# Side-chain requirements of a nanobody against a death-on-curing family toxin

The target was a bacterial death-on-curing family toxin from a type II toxin-antitoxin system: MLEIANILTIHERLIHEFGGTLGLRDNELLESAISRPFQTFDSKDLYPTIEEKASAIIESIVTNHPFIDGNKRTGYTLFRLLLLSGGKDIDCSQKEKYKFVISIAERRLDYEEILKWTRGKITPAS

The starting binder was a nanobody (VHH) of 123 residues: EVQLLESGGGEVQPGGSLRLSCAASGFTISNEFMSWYRQAPGKQREWVSIITSGDLTFYAESVKGRFTISRDNAKNTLYLQMSSLRAEDTAVYYCARVYIGFIALTIDLTNYWGQGTLVTVKP

A model of the two together, with the target as the first chain:
């Protein structure tokens, strides 16, 4: 579903817009992060809802730093795109969004806490 | 001045196909996030599809497998290929350029161009 080449082009756009150093720090971490939402165990999705998939990808990108710079921006962008694909979006202030992403980066939120935040802010996409 | 001009709508029978076009001017679509929305009579506007700067595509569940978003960078034109059309697809369709904020995707609805293009799927 998600391809490395597509994600790199998204990352490049975000670096161009907001600055930072372009580049992958670790390709295997990126591959792992984009695969995680679609993993199965015993033939069942580990992350069956779009909220769970989005929470998994932002956690992986933001905490594991596959890129030199722009991990927060790229992680949040992919989070929003996955939610949008399920007809969902986030309804809160830009300050709240920033605090959320920073909390993930500082490892103050684990996966379940990220998911709880997501579910508390979700709205139908319009 | 940024302008987006939708076209290609019309009347079709259930199961039919249409291709919508969105001609862009005032900016280049090749590295932009571009999206389609639709609004049925008496309903809120709903998101249909998005194409990213990396040509990654996403679709609303209601259209997945039936609609395909694409762009022609040489013509600076966004497309929505619609197939297996159903009565619930009847709506005015709009294209939009997606604003990329620092930590948020914000779809810039203030730049909807014209009246959109009407798709009517007969009952």
């Amino acid at each position: 579903m998600l391809e490395i080449a597509n994600i790199l082009t998204i990352h490049e756009r975000l670096i161009h817009e907001f600055g930072g150093t372009l580049g992958l720090r670790d390709n295997e971490l990126l591959e792992s992060a984009i695969s995680r939402p679609f993993q199965t165990f015993d033939s069942k999705d580990l992350y069956p809802t779009i909220e769970e998939k989005a929470s998994a990808i932002i956690e992986s990108i933001v905490t594991n730093h596959p890129f030199i710079d722009g991990n927060k921006r790229t992680g949040y962008t992919l989070f929003r795109l996955l939610l949008l694909s399920g007809g969902k979006d986030i309804d809160c202030s830009q300050k709240e969004k920033y605090k959320f992403v920073i909390s993930i980066a500082e490892r103050r939120l684990d996966y379940e806490e990220i998911l709880k935040w997501t579910r508390g802010k979700i709205t139908p996409a319009s | 001045e940024v302008q987006l001009l939708e076209s290609g709508g019309g009347e079709v029978q259930p199961g039919g196909s249409l291709r919508l076009s969105c001609a862009a001017s005032g900016f280049t679509i090749s590295n932009e996030f571009m999206s389609w929305y639709r609004q049925a009579p008496g309903k809120q506007r709903e998101w249909v599809s998005i194409i990213t700067s990396g040509d990654l595509t996403f679709y609303a569940e209601s259209v997945k497998g039936r609609f395909t978003i694409s762009r022609d960078n040489a013509k600076n034109t966004l497309y929505l290929q619609m197939s297996s059309l159903r009565a619930e697809d009847t709506a005015v369709y709009y294209c939009a350029r997606v604003y990329i904020g620092f930590i948020a995707l914000t779809i810039d609805l203030t730049n909807y161009w014209g009246q959109g293009t009407l798709v009517t799927v007969k009952p």

The site was largely helical, combining the toxin's hydrophobic Leu2, Ile10, Phe18, Leu81 and Leu84 with its basic Arg13, Arg73, Arg80 and Lys97. The nanobody met it with all three complementarity-determining regions (CDRs) and part of its framework. Numbering is sequential along each chain and follows no antibody scheme. All structures and binding outcomes were computed, and none was tested experimentally.

## 1. Position 58

Mutating phenylalanine 58 to glutamine in CDR2 was predicted to reduce affinity greatly. The ring had rested against toxin Leu2, Leu81 and Ser85, and the variant could not be placed reliably. A polar amide probably suited this leucine patch poorly. The starting design remained the current lead.

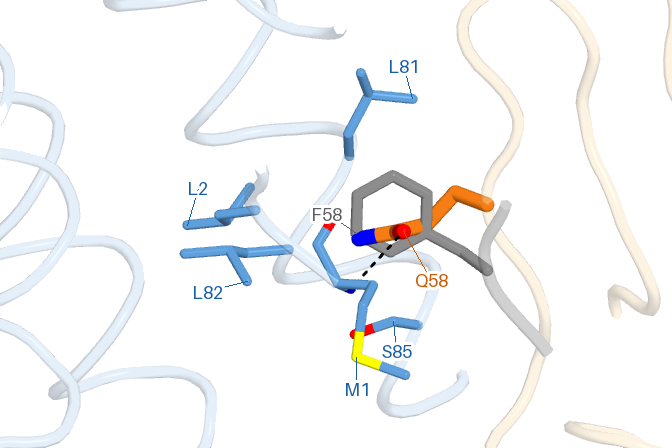
Phenylalanine 58 to glutamine near toxin Leu2, Leu81 and Ser85, with the old side chain gray, the new orange and the target blue. Here and below, any dashes link polar atoms that lie close in one sampled model; the text counts only contacts that most of the models share.

## 2. Positions 54, 55, 56 and 100

Changing glycine 54 to glutamine, aspartate 55 to asparagine, leucine 56 to tryptophan and isoleucine 100 to valine hurt predicted binding severely, and the set was dropped. No dependable complex emerged. Added CDR2 bulk may have crowded toxin Leu2 and Asn6, but the effect could not be separated from shortening CDR3's Ile100 beside toxin Arg13 and Phe18.

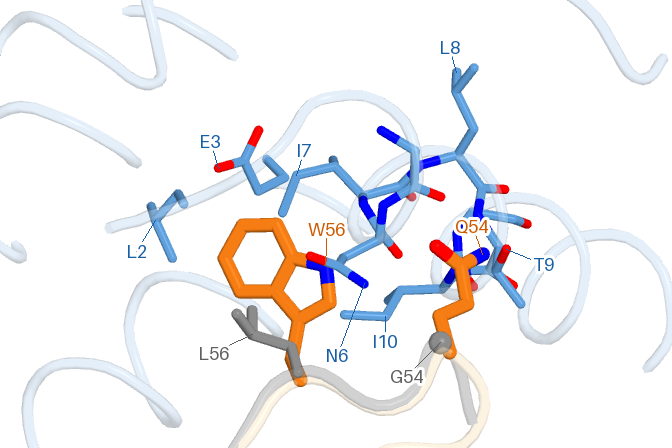
Leucine 56 to tryptophan and glycine 54 to glutamine, laid onto the earlier pose near toxin Leu2 and Asn6.

## 3. Positions 54, 58, 101 and 102

After mutation of glycine 54 to leucine, phenylalanine 58 to leucine, glycine 101 to asparagine and phenylalanine 102 to leucine, the binder was expected to hold on far more loosely than the current lead. Its placement was uncertain, and it was discarded. Losing the rings facing toxin Leu81 and Phe18, or the flexibility of Gly54, could have contributed.

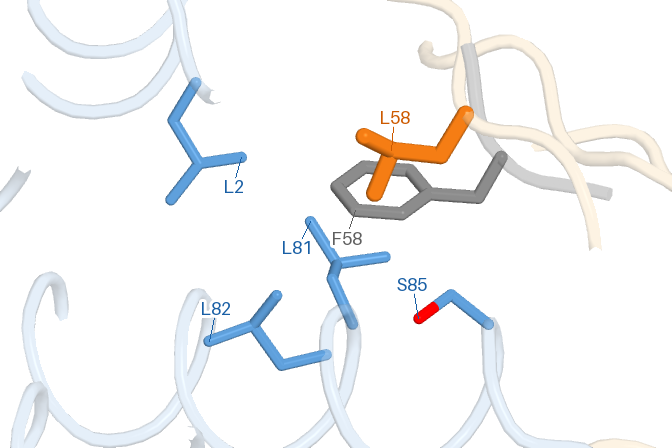
Phenylalanine 58 to leucine beside toxin Leu2, Leu81 and Ser85.

## 4. Position 105

Upon mutation of leucine 105 to proline in CDR3, the complex was predicted to form far more readily. Leucine had contacted toxin Arg80 and Leu81, with a backbone hydrogen bond to the former. The binder shifted, setting proline against toxin Lys95 and Tyr98, while framework Trp47 gained a backbone hydrogen bond with toxin Ala125. Proline's restricted backbone may have favored a better-fitting loop shape. This variant became the current lead.

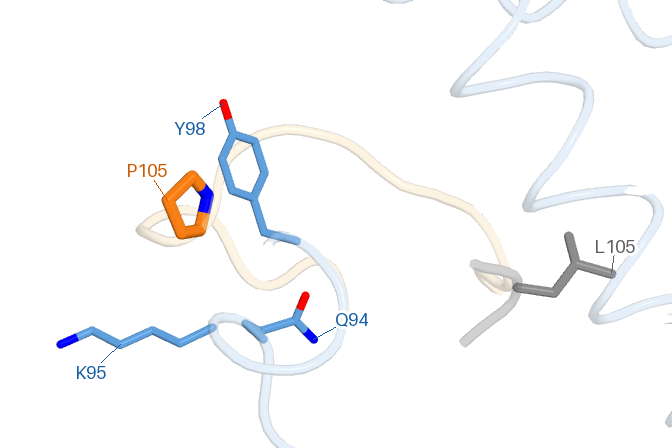
Leucine 105 to proline near toxin Lys95 and Tyr98, with the old binder laid onto the new pose.

## 5. Position 53

Modeling suggested that, upon mutation of serine 53 to proline, the binder roughly retained its affinity. Either CDR2 residue lay against toxin Arg13, and losses elsewhere, including binder Phe33's contact with toxin Ile10, carried no evident cost. The mutation was not kept.

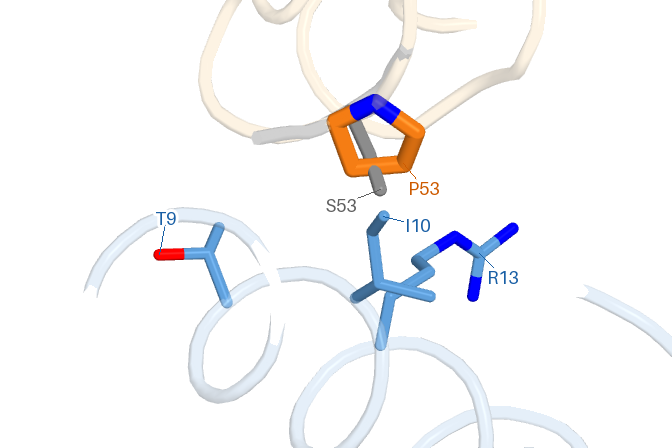
Serine 53 to proline beside toxin Thr9, Ile10 and Arg13.

## 6. Positions 55, 59, 101 and 102

The modeled complex suggested that aspartate 55 to proline, tyrosine 59 to phenylalanine, glycine 101 to glutamate and phenylalanine 102 to tyrosine together tightened binding. Where glycine had only grazed the toxin, Glu101 formed salt bridges with its Arg80 and Lys97 and a hydrogen bond to its Gln94. Residue 102 exchanged a broad patch around toxin Tyr76 for Phe18 and a backbone hydrogen bond to Gln94, while the CDR2 pair stayed peripheral. Charge complementarity plausibly helped, although no mutation was isolated. All four entered the current lead.

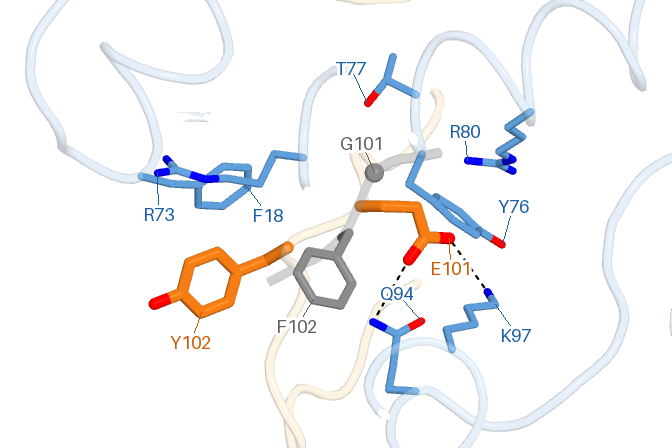
Phenylalanine 102 to tyrosine and glycine 101 to glutamate among toxin Phe18, Arg80, Gln94 and Lys97.

## 7. Positions 98, 100, 101 and 102

The CDR3 variant combining valine 98 to threonine, isoleucine 100 to leucine, glutamate 101 to glycine and tyrosine 102 to aspartate was computed to be affinity-reducing, and was set aside. Leu100 moved to toxin Thr77 and Leu81, the Glu101 salt bridges vanished, and binder Arg97 approached the like-charged toxin Arg13. Poorer electrostatics in a rearranged loop was one possible cause.

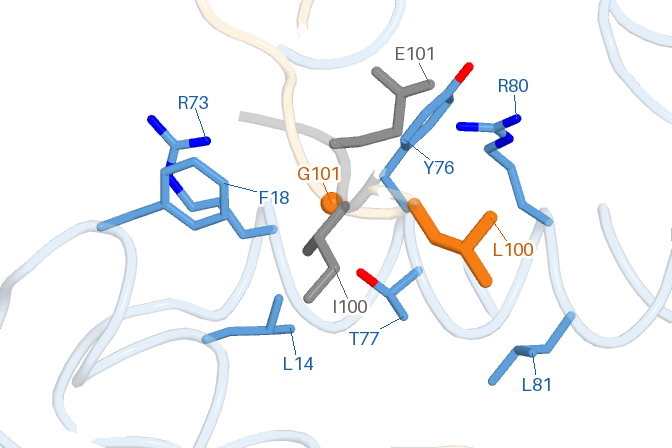
Glutamate 101 to glycine and isoleucine 100 to leucine near toxin Arg73, Thr77, Arg80 and Leu81.

## 8. Positions 32, 53, 58 and 101

Changing glutamate 32 to lysine, serine 53 to glycine, phenylalanine 58 to isoleucine and glutamate 101 to valine was about neutral for predicted binding. Both glutamates' salt bridges disappeared, but Val101 settled against toxin Leu14, Phe18 and Arg73, and binder Arg97 paired with toxin Glu17, perhaps in compensation. Ile58 preserved contact with toxin Leu81 and Ser85. The current lead stood.

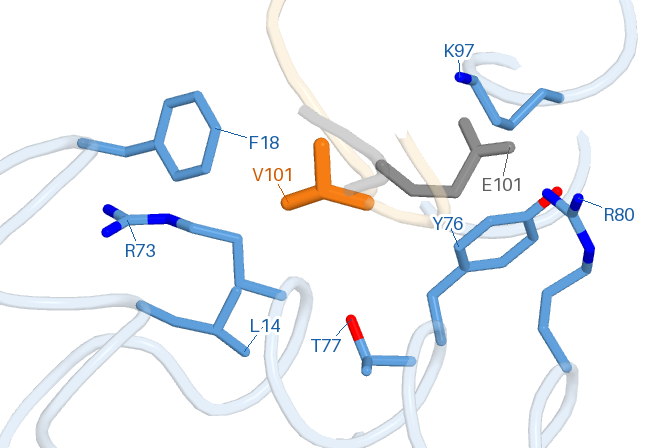
Glutamate 101 to valine among toxin Leu14, Phe18, Arg80 and Lys97.

## 9. Positions 50, 53, 100 and 105

After mutation of isoleucine 50 to arginine, serine 53 to aspartate, isoleucine 100 to methionine and proline 105 to tyrosine, the predicted hold on the toxin was far looser. The variant lacked a credible pose and was dropped. Placing a charge where Ile50 had met toxin Leu81 was a plausible cause, as was removing the proline beside toxin Tyr98.

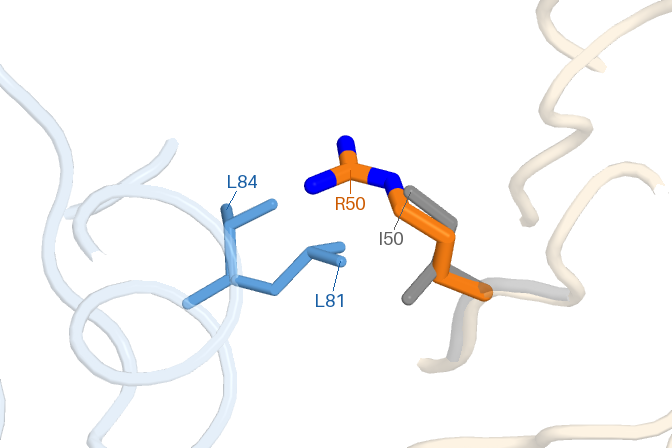
Isoleucine 50 to arginine, laid onto the earlier pose beside toxin Leu81 and Leu84.

## 10. Position 31

Upon mutation of asparagine 31 to aspartate in CDR1, the complex was expected to form less readily. The backbone hydrogen bond to toxin Arg13 survived, so local contacts did not explain the result. Farther away, binder Ser53 lost its hydrogen bond to toxin Thr9, and binder Glu101 its salt bridge to toxin Arg80. Asparagine was retained.

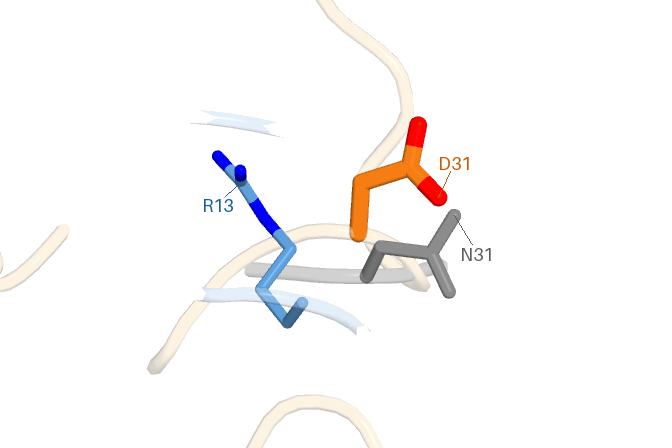
Asparagine 31 to aspartate beside toxin Arg13.

## 11. Position 108

Modeling indicated that, upon mutation of aspartate 108 to arginine in CDR3, the binder gained affinity. Aspartate had made no lasting contact and arginine merely brushed toxin Gln94, suggesting an indirect effect. Binder Ile50 and Phe58 left toxin Leu81 for Leu84 and Leu2, respectively, and binder Ile103 reached toxin Gln94. The mutation joined the current lead.

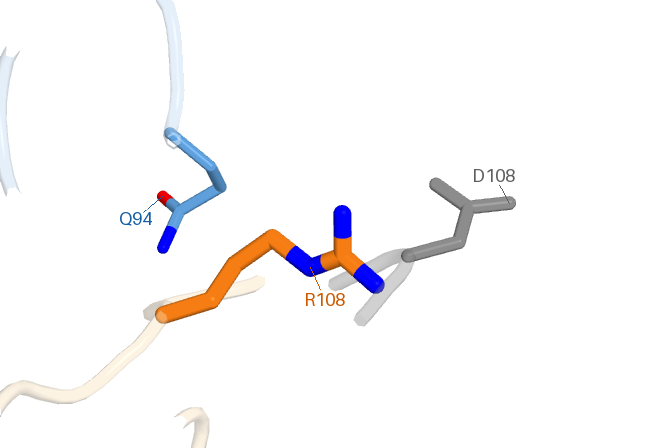
Aspartate 108 to arginine near toxin Gln94, with the old binder laid onto the new pose.

## 12. Positions 100, 102, 107 and 108

In the modeled complex, isoleucine 100 to leucine, tyrosine 102 to aspartate, isoleucine 107 to arginine and arginine 108 to threonine left binding essentially unchanged. Leu100 spread from toxin Phe18 onto Arg13, Leu14 and Glu17, and Asp102 formed a salt bridge with toxin Arg73. These gains may have been offset as residue 107 left toxin Tyr76 and Thr77 and binder Pro105 lost its backbone bond to toxin Arg73. The set was not adopted.

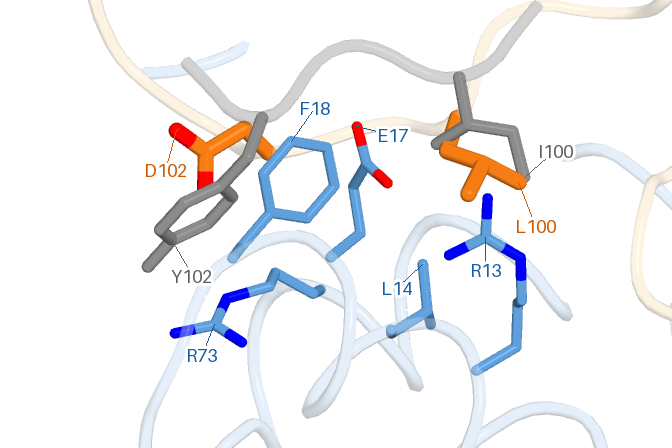
Isoleucine 100 to leucine and tyrosine 102 to aspartate near toxin Leu14, Phe18 and Arg73.

## 13. Position 52

Threonine 52 to aspartate in CDR2 was predicted to be strongly affinity-reducing. Threonine had nestled against toxin Ile10 and Leu81, and the variant gave no trustworthy pose. A carboxylate probably paid too much to shed water beside these nonpolar side chains, and threonine stayed.

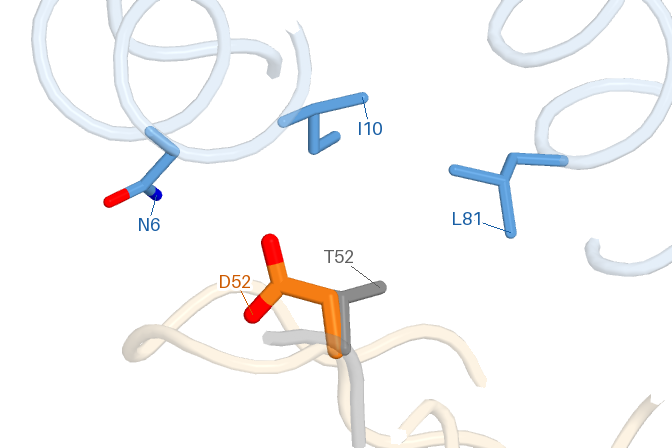
Threonine 52 to aspartate beside toxin Asn6, Ile10 and Leu81.

## 14. Position 56

Changing leucine 56 to tyrosine in CDR2 hurt computed binding badly. Tyrosine still touched toxin Asn6 but lost Leu2, and binder Phe33 parted from toxin Ile10 and Thr77. The larger ring may have fitted poorly and disturbed neighboring packing. Leucine was kept.

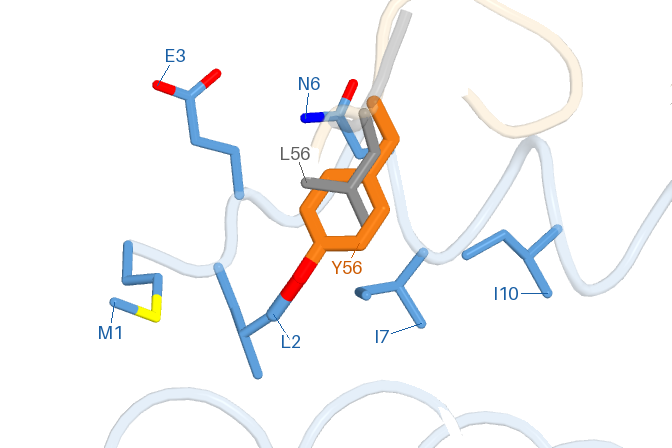
Leucine 56 to tyrosine near toxin Leu2, Asn6 and Ile10.

## 15. Position 102

After mutation of tyrosine 102 to phenylalanine, the binder was predicted to hold on about as tightly as the current lead. Both rings lay against toxin Phe18 and Arg73, implying that the hydroxyl added little in this background. Tyrosine remained.

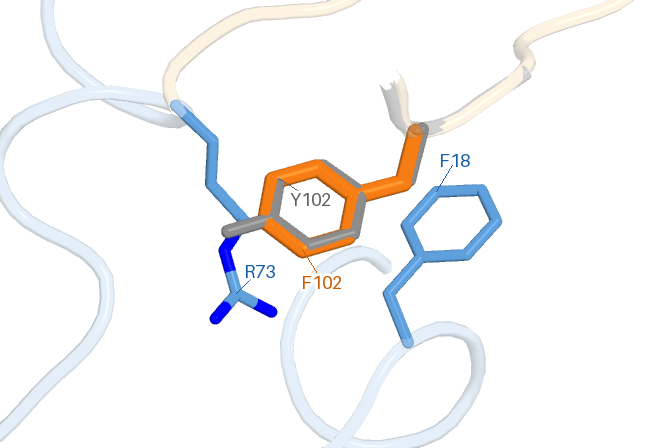
Tyrosine 102 to phenylalanine beside toxin Phe18 and Arg73.

## 16. Position 106

Upon mutation of threonine 106 to tryptophan in CDR3, the complex was expected to form about as readily as before. The indole kept threonine's contacts with toxin Tyr76 and Lys97 and added Lys72, Arg73, Tyr98 and Val101. However, binder Tyr102 lost toxin Arg73 and binder Pro105 lost toxin Lys72, so tryptophan may simply have taken surface from its neighbors. It was not carried forward.

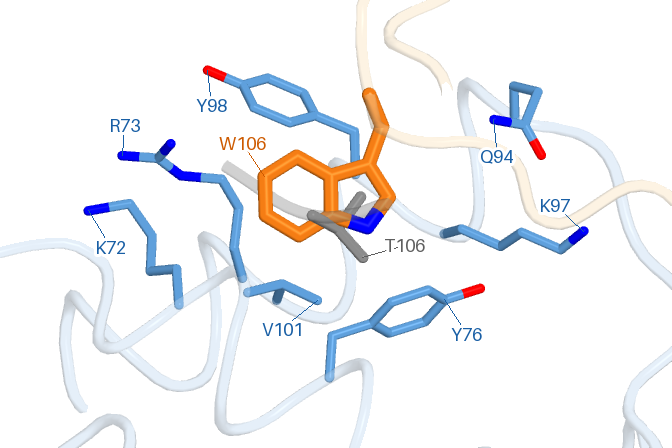
Threonine 106 to tryptophan near toxin Tyr76, Lys97 and Tyr98, with the old binder laid onto the new pose.

## The resulting design and the target's preferences

The best design, from step 11, carried Pro55, Phe59, Glu101, Tyr102, Pro105 and Arg108. Its interface was modeled with confidence, and its predicted binding far exceeded that of the starting design.

Its sequence was: EVQLLESGGGEVQPGGSLRLSCAASGFTISNEFMSWYRQAPGKQREWVSIITSGPLTFFAESVKGRFTISRDNAKNTLYLQMSSLRAEDTAVYYCARVYIEYIAPTIRLTNYWGQGTLVTVKP

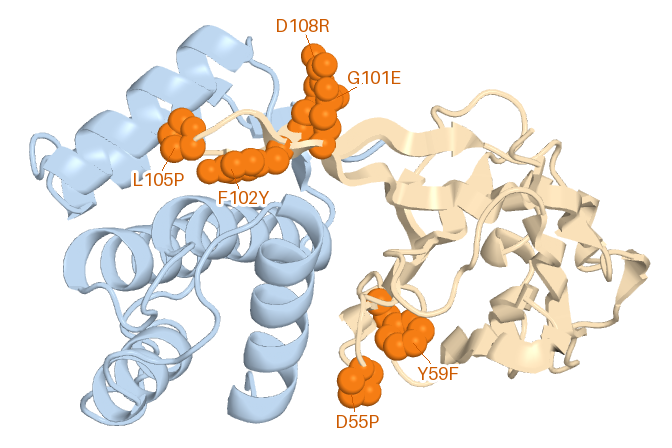
The final complex, with the toxin pale blue, the binder pale orange and side chains differing from the start as orange spheres.

The predictions favored uncharged, closely fitting side chains over toxin Leu2, Ile10, Leu81 and Leu84, supplied by binder Phe33, Trp47, Ile50, Thr52, Leu56 and Phe58. They strongly disfavored aspartate at 52, tyrosine at 56 and glutamine at 58. Beside toxin Arg13, they preferred asparagine to aspartate at binder position 31, with Glu32 supplying a salt bridge.

In CDR3, the predictions most clearly favored proline at 105, which finally lay against toxin Lys72, Tyr98, Val101 and Ile102. They also preferred arginine to aspartate at 108 and accepted either tyrosine or phenylalanine at 102. Glu101 belonged to a favorable combination but was replaceable alongside other mutations. Broader contact alone, as with tryptophan at 106, brought no predicted gain.